Q: The target is Cas2, an archaeal CRISPR-associated endoribonuclease. The site mixes greasy side chains with polar groups along its strands, so how does a nanobody cover the former without leaving the latter short of hydrogen bonds?

Target sequence: MYVIVAYDVSVERVNKVKSYLRTQLTWVQNSVFEGDLSKARQMELLDKLNKIIDPKSDAITIYSFPTKKSLSRLDLGVKKGDPEERVI

Starting nanobody: QVQLQESGGGLVQAGGSLRLSCAASGNISSISLTGWYRQAPGKEREFVAGIIRHGVPLYADSVKGRFTISRDNAKNTVYLQMNSLKPEDTAVYYCAVLLSRYYTSLDDADYWGQGTQVTVSS

Modelled complex:
């Protein structure tokens, strides 16, 4: 399954969240990662992130898609403003 | 409760362009994704394009490179620019909203617009 993970995490915890997500997924932009994860791995990822965040002030959302073939974050065909420049 | 107002559908020749608009109102602070779905006669409704709250656009493979989604946060409006239209793009297009939650699937949205017909003639 293709996923996008987006988060709103306070400065005190954001570096831990980002460091963990880098081990699992690919960075898209500030507070957003993407990749292919099984449902079981998505649940493990959420379990680990829940141990880092403060649920009173932090938020994590996983957007899950049945197959990567049915979705593209970026398409390099006919486009304006090359999205590759925003990687990193 | 979120209310969605769509506009911009119509009849266009193959290779032509249309721009759809979707204005959101009501309790919009909980929106995690605003996007477009379509349903052709005899087919299941499918995701077309969306933009998440953090600004990342998403596209179905069938429309990538031809459609562009954008958002005007001041107007709470999402636009779908549809270029190089094909007869296969003929469908009712629905604006849709997914609310923030722990796990979000694109298979079913929380709120739907009334739909706007897009017809692409050969």
């Amino acid at each position: 399954m293709y996923v996008i993970v987006a988060y709103d995490v306070s400065v005190e915890r954001v570096n831990k969240v980002k460091s963990y997500l880098r081990t699992q997924l690919t960075w898209v932009q500030n507070s957003v990662f993407e990749g292919d994860l099984s449902k079981a791995r998505q649940m493990e990822l959420l379990d680990k992130l829940n141990k880092i965040i403060d649920p009173k002030s932090d938020a994590i959302t996983i957007y899950s898609f049945p197959t990567k073939k049915s979705l593209s974050r970026l398409d390099l065909g006919v486009k304006k403003g090359d999205p590759e420049e925003r990687v990193i | 409760q979120v209310q969605l107002q769509e506009s911009g559908g119509g009849l266009v020749q193959a290779g032509g362009s249309l721009r759809l608009s979707c204005a959101a109102s009501g309790n919009i602070s909980s929106i995690s994704l605003t996007g477009w779905y379509r349903q052709a006669p005899g087919k299941e409704r499918e995701f077309v394009a969306g933009i998440i709250r953090h600004g990342v656009p998403l596209y179905a493979d069938s429309v990538k490179g031809r459609f562009t989604i954008s958002r005007d946060n001041a107007k709470n409006t999402v636009y779908l620019q549809m270029n190089s239209l094909k007869p296969e793009d003929t469908a009712v297009y629905y604006c849709a909203v997914l609310l923030s939650r722990y796990y979000t699937s694109l298979d079913d949205a929380d709120y739907w617009g009334q739909g706007t017909q897009v017809t692409v003639s050969s």

A: Initially, CDR3 pairs with the backbone of target Ile62 and Ser64, CDR1 rests against target Tyr63, and CDR2 reaches across the neighbouring strands. All structures and binding outcomes here are computed, and none has been measured. Numbering is sequential along each chain.

Q: Is the L58K/R101K/T104I variant worth synthesizing for tighter binding?

A: No, it is predicted to bind worse. Binder Leu58 originally covers target Ile4 and Phe65, Thr104 pairs with the target strand, and Arg101 only grazes it. The variant has no reliable pose; putting lysine on a hydrophobic patch is one plausible cost.

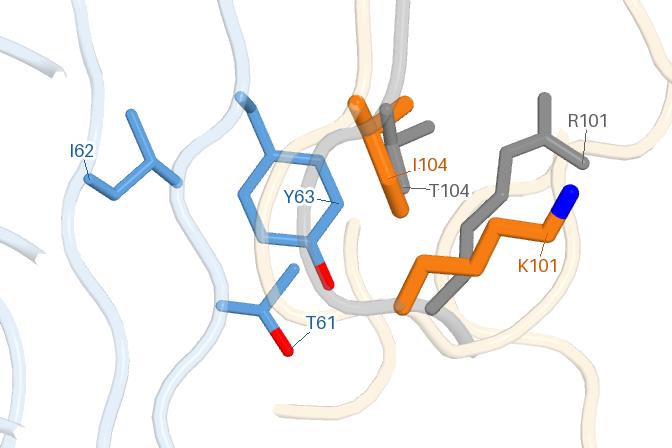
T104I and R101K beside target Thr61, Ile62 and Tyr63, with old side chains gray, new ones orange and target residues blue. Only one of the repeated predictions is pictured each time, with dashes for its possible hydrogen bonds; the description keeps to bonds found in a majority of the models.

Q: Does I52P/R101N/L106D improve or worsen binding?

A: It worsens predicted binding, and no dependable structure emerges. Binder Ile52 and Leu106 normally lie against target Tyr63 and Phe65, respectively. Proline may distort CDR2, while aspartate is a poor partner for an aromatic face.

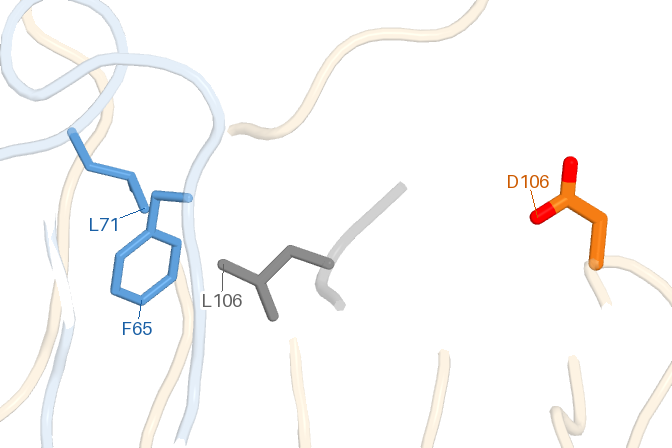
L106D laid onto the earlier pose, near target Phe65 and Leu71.

Q: Does L58M/Y59F/Y102N improve recognition of the target?

A: No, modelled recognition is about the same, so the start remains the running best. In a shifted pose, binder Met58 still covers target Ile4 and Phe65, and position 59 stays peripheral. Binder Asn102 trades tyrosine's contacts with target Leu46 and Asn50 for a backbone hydrogen bond to Ile62, so gains and losses may cancel.

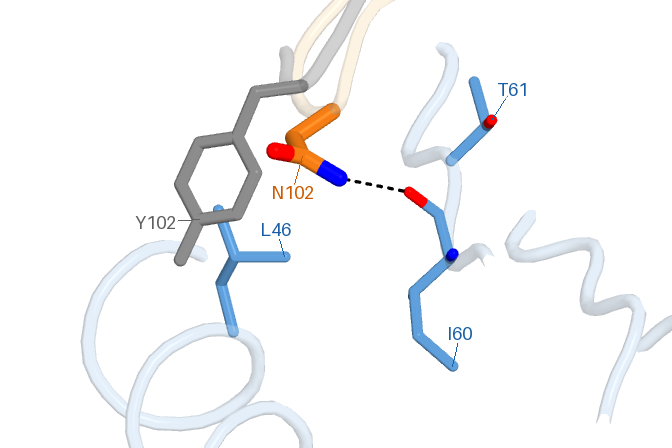
Y102N near target Leu46, Ile60 and Thr61, with the old binder laid onto the new pose.

Q: How does binding shift, if at all, with L58V/Y103R?

A: It holds steady in the prediction, although the pose moves. Binder Val58 keeps leucine's partners and adds target Tyr2. Binder Arg103 bonds to the backbone of target Ile62, replacing tyrosine's packing and its hydrogen bond to Ser64. Binder Arg53 and His54 both release target Asp8, suggesting those links are dispensable.

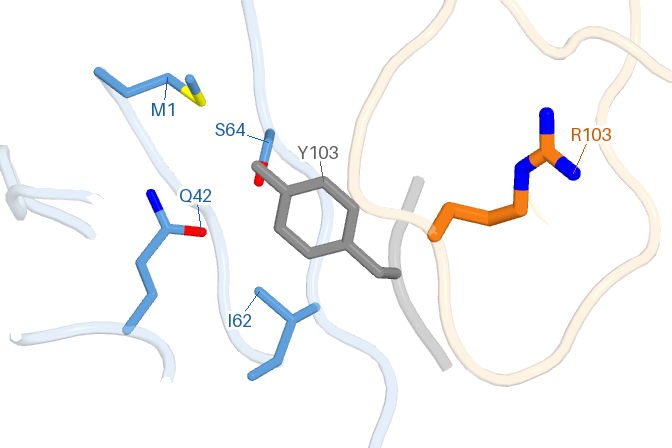
Y103R with target Gln42, Ile62 and Ser64.

Q: Does R53P/H54Y/L58F make the association less stable?

A: Yes, it is predicted to be less stable, with no trustworthy pose. Proline removes binder Arg53's salt bridge to target Asp8. Tyrosine may be too large for binder His54's niche between target Ala6 and Val32, and phenylalanine may crowd target Ile4 and Phe65.

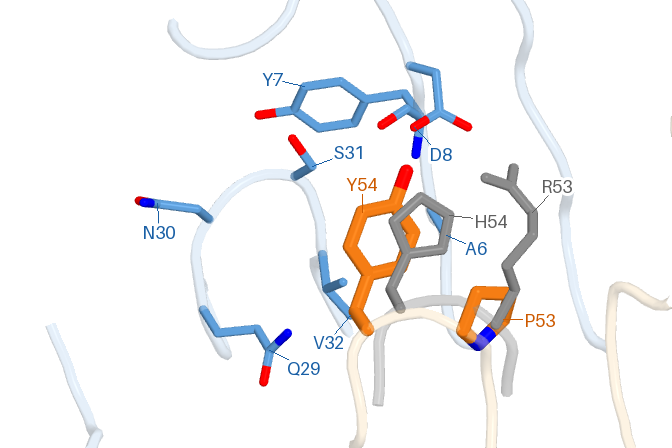
H54Y and R53P laid onto the earlier pose, near target Ala6, Asp8 and Val32.

Q: Would V56G/L106G be worth making for a tighter grip?

A: No, weaker binding is expected. Binder Val56 touches target Gln29 and Val32, and binder Leu106 touches target Phe65. The new arrangement is uncertain, but glycines remove both side chains and probably loosen the loops.

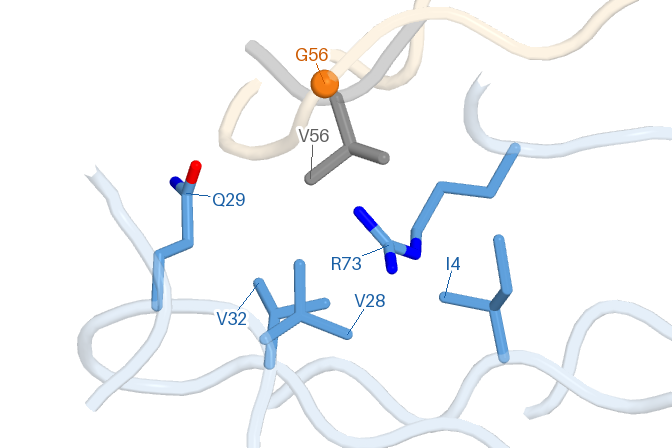
V56G overlaid on the earlier pose, near target Val28, Gln29 and Val32.

Q: Can you tell me whether Y103R/L106F helps or hurts?

A: It hurts predicted binding and leaves the placement unresolved. The changes affect packing against target Ile62, Ser64 and Phe65. Since Y103R is tolerated alongside L58V, suspicion falls on the bulkier ring at binder position 106, though nothing isolates it.

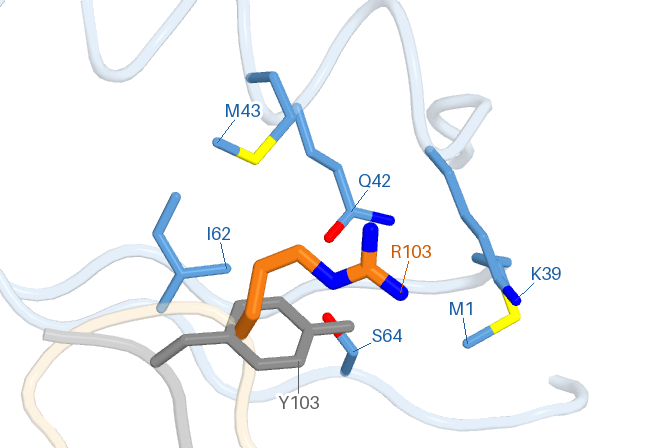
Y103R among target Lys39, Gln42, Met43, Ile62 and Ser64.

Q: Does S32V/T104P confer better recognition?

A: No, computed recognition worsens. Binder Ser32 contacts target Tyr63, while binder Thr104 pairs backbone to backbone with target Ile62 and Ser64. Proline has no amide hydrogen and may break that pairing, though no firm pose confirms it.

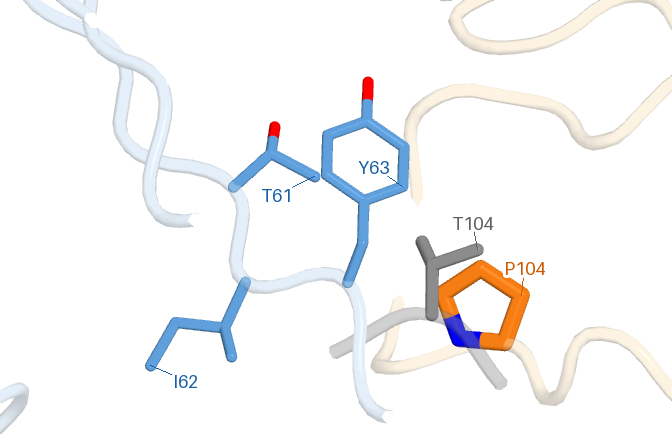
T104P laid onto the earlier pose, beside target Thr61, Ile62 and Tyr63.

Q: Which way, if any, does binding move with H54F/Y102I/D107W?

A: Downward in the prediction, without a settled structure. The new side chains cannot reproduce the hydrogen bonds from binder His54 to target Tyr7 and Asp8, or from binder Tyr102 to target Asn50. Tryptophan also adds bulk where aspartate merely brushes target Pro66.

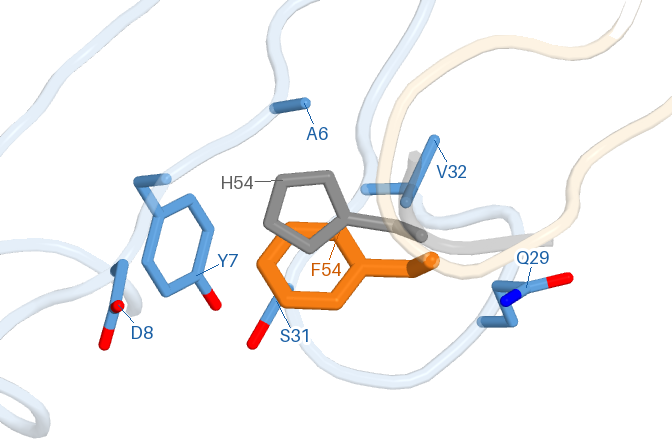
H54F among target Ala6, Tyr7, Asp8 and Val32.

Q: Does Y102S/L106I destabilize the association?

A: No, the modelled association becomes more stable, making this the running best. Binder Ser102 loses the bond to target Asn50 but still touches Leu46 and gains a backbone bond with Ile62. Binder Ile106 keeps target Phe65 covered and adds a backbone bond with Ser64. Binder Arg101 also bonds to target Thr61, so together the changes seem to extend the strand pairing.

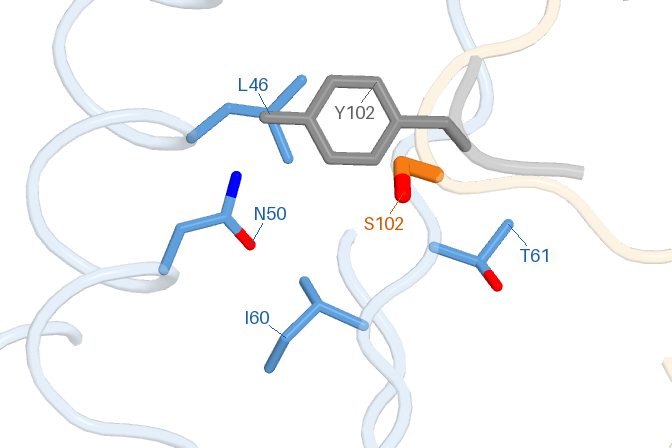
Y102S with target Leu46, Asn50, Ile60 and Thr61.

Q: On that background, is L33Q/R53Y/L58F worth synthesizing?

A: No, it is predicted to bind far worse and cannot be placed reliably. Binder Leu33's greasy contact with target Tyr63 turns polar, and the charge facing target Asp8 disappears. Phenylalanine at binder position 58 may again fit poorly against target Ile4 and Phe65.

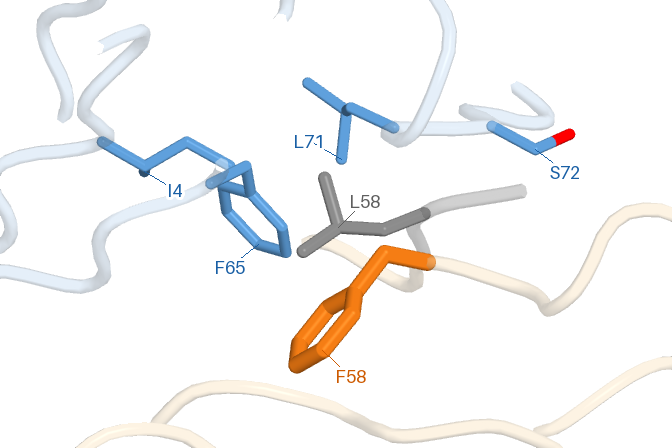
L58F near target Ile4, Phe65 and Leu71.

Q: Is binding better or worse with I52V/R53F/S102G?

A: Far worse by prediction, with the geometry undetermined. Valine shortens the side chain meeting target Tyr63, and phenylalanine cannot form a salt bridge with target Asp8. Glycine may make the segment paired with target Ile62 too flexible.

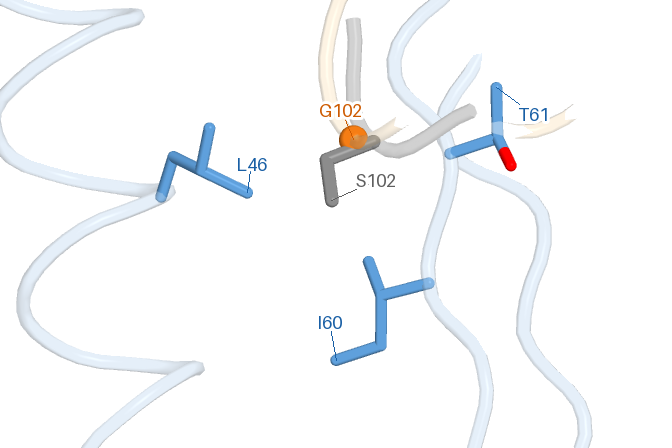
S102G beside target Leu46, Ile60 and Thr61.

Q: Does L33I/S105R sharpen recognition?

A: No, predicted recognition declines. Binder Leu33 leans on target Tyr63, while binder Ser105 only skims target Ser64 and Pro66. Altered branching or arginine's bulk could interfere, but without a credible pose the contacts offer no clear explanation.

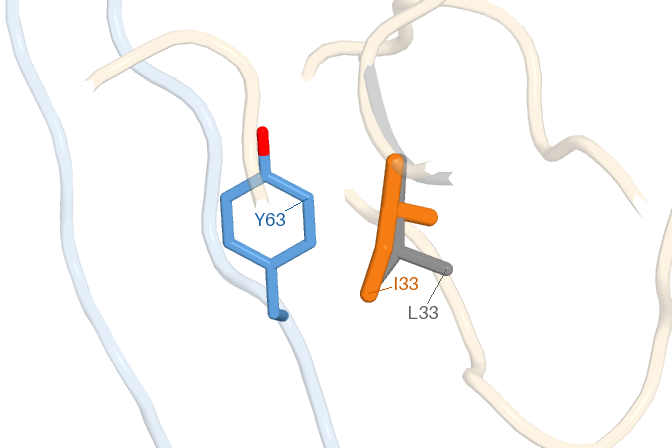
L33I beside target Tyr63.

Q: How does binding respond to L33N/S102G?

A: It drops steeply in the prediction, and no clear pose remains. Asparagine replaces a hydrophobic partner of target Tyr63, and glycine removes the side chain touching target Leu46. Both S102G variants fare badly, but each also alters a contact with target Tyr63, so the blame is uncertain.

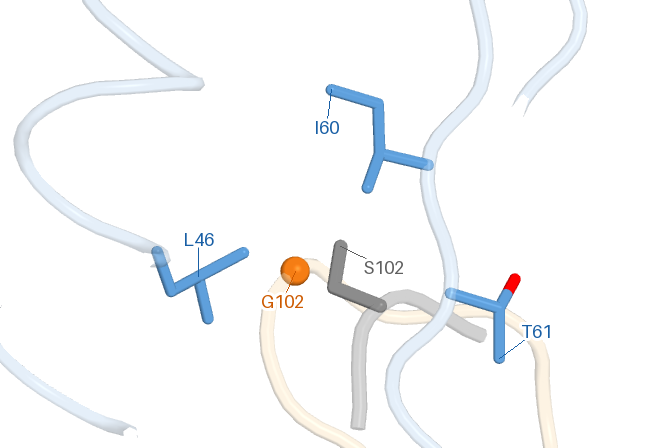
S102G with target Leu46, Ile60 and Thr61.

Q: Is the complex less stable with I52E/Y59Q/D107I?

A: Yes, it is expected to be far less stable. In the running best, binder Ile52 meets target Tyr63, binder Tyr59 shares a backbone bond with target Ser72, and binder Asp107 rests on target Pro66. The variant's placement is unreliable, but burying glutamate's charge is a likely penalty.

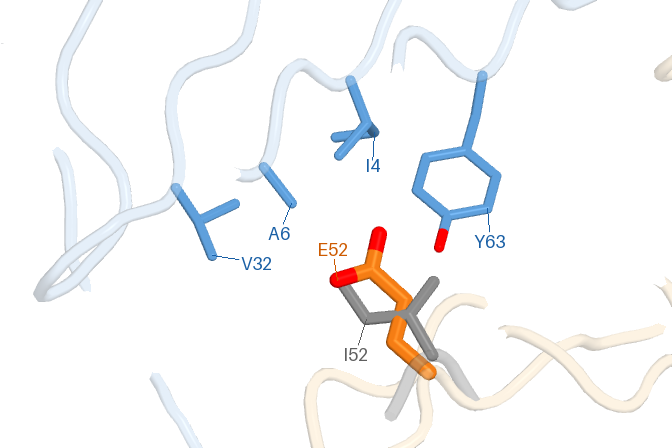
I52E laid onto the earlier pose, among target Ile4, Ala6, Val32 and Tyr63.

Q: If I want tighter binding, should I make P57K/L58N?

A: No, predicted binding is weaker, with no convincing pose. Binder Pro57 hardly reaches the target but may hold the loop's shape. Asparagine is probably a poor substitute for leucine against target Ile4 and Phe65.

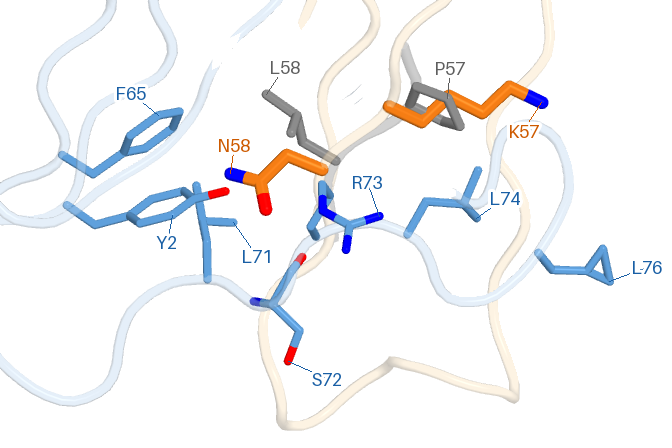
L58N and P57K overlaid on the earlier pose, near target Phe65, Leu71 and Leu76.

Q: Does S32G/L58I/S100L improve or worsen binding?

A: It improves predicted binding and becomes the running best. Binder Gly32 keeps only its backbone bond to target Tyr63, and binder Ile58 still covers target Ile4 and Phe65. Binder Leu100 reaches target Thr61, where serine has no steady contact. Better packing may outweigh losing binder Arg53's salt bridge and His54's bond to target Tyr7, but no single change can take the credit.

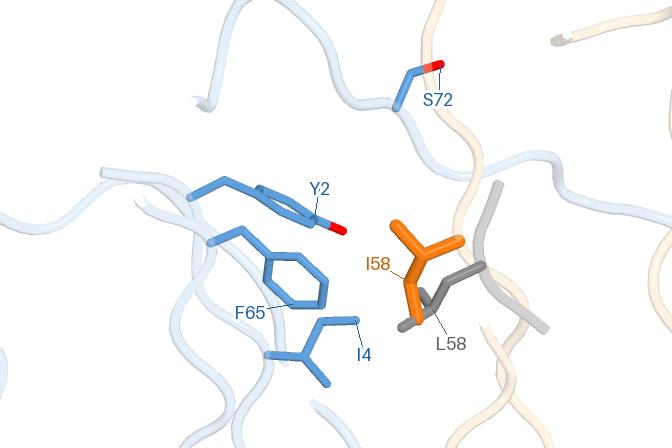
L58I among target Tyr2, Ile4, Phe65 and Ser72.

Q: Does adding H54Q/V56Y/L98I confer improved recognition?

A: Yes, modelled recognition improves, and this becomes the running best. Binder Gln54 sits against target Ala6 and Val32, giving up histidine's bond to Asp8 but restoring the one to Tyr7's backbone. Binder Tyr56 keeps valine's contacts with target Val28, Gln29 and Val32, leaves Arg73, and adds packing on Ile4 and a hydrogen bond to Glu34. A ring tipped with a hydroxyl plausibly suits this mixed surface. Binder position 98 makes no steady contact before or after. The pose shifts, shedding the bonds to target Ser72 and binder Leu100's contact.

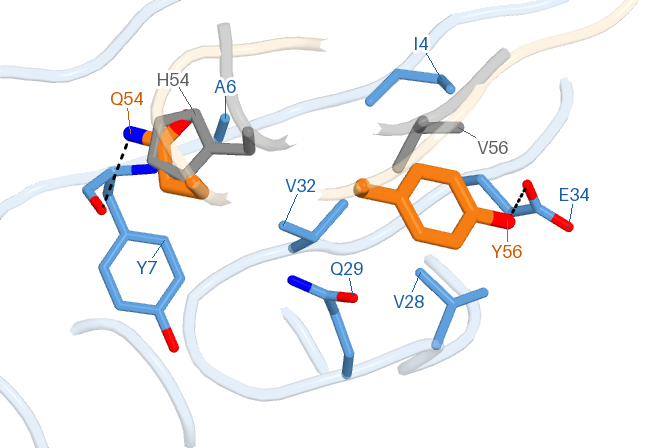
H54Q and V56Y with target Ile4, Ala6, Tyr7, Val32 and Glu34.

Q: Could you tell me how binding shifts with G32Y/Y103D?

A: Sharply downward in the prediction, with no dependable pose. Binder Tyr103 by now nestles among target Lys39, Gln42, Met43, Ile62 and Ser64, hydrogen bonding to Gln42 and Ser64. Aspartate is unlikely to fill that space, and a ring at binder position 32 may crowd target Tyr63.

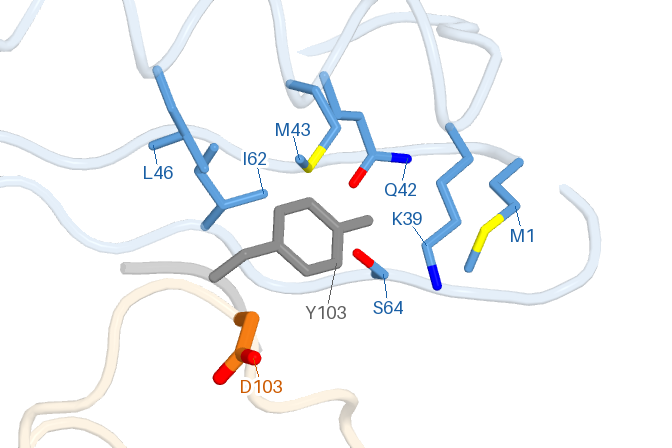
Y103D among target Lys39, Gln42, Met43, Ile62 and Ser64.

Q: Which design is best overall?

A: The one carrying S32G/H54Q/V56Y/L58I/L98I/S100L/Y102S/L106I. It is predicted to bind far better than the start, with a confidently modelled interface.

Its sequence: QVQLQESGGGLVQAGGSLRLSCAASGNISSIGLTGWYRQAPGKEREFVAGIIRQGYPIYADSVKGRFTISRDNAKNTVYLQMNSLKPEDTAVYYCAVILLRSYTSIDDADYWGQGTQVTVSS

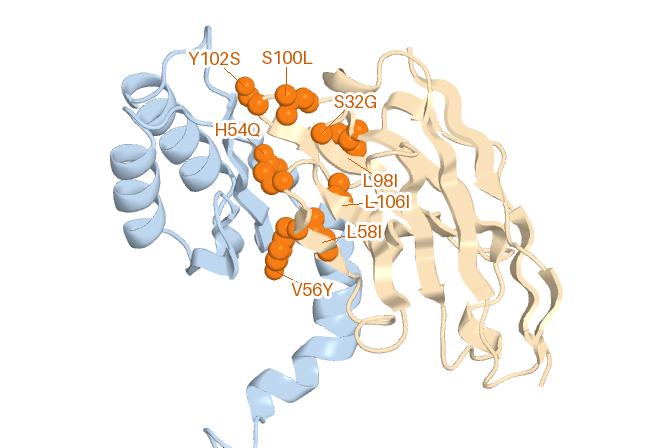
The final complex, with the target pale blue, the binder pale orange and side chains that differ from the start as orange spheres.

Q: What does this target want from a binder?

A: The predictions favor a CDR3 whose backbone, at positions 102, 104 and 106, pairs with target Ile62 and Ser64. The preferred loop has a small serine at 102, tyrosine at 103 reaching the target helix, threonine at 104 and isoleucine at 106 against target Phe65.

They also favor aliphatic side chains at binder positions 33, 52 and 58 to cover target Tyr63, Ile4 and Phe65, with a small residue at binder position 32. Where the surface turns polar, binder Gln54 and Tyr56 combine packing with hydrogen bonds, while the salt bridge to target Asp8 appears optional.

They disfavor charged or polar replacements at the aliphatic positions, phenylalanine at 58 or 106, large rings at 54, glycine or proline in the paired stretch, and aspartate at 103. Because every variant combines changes, each of these preferences remains an inference.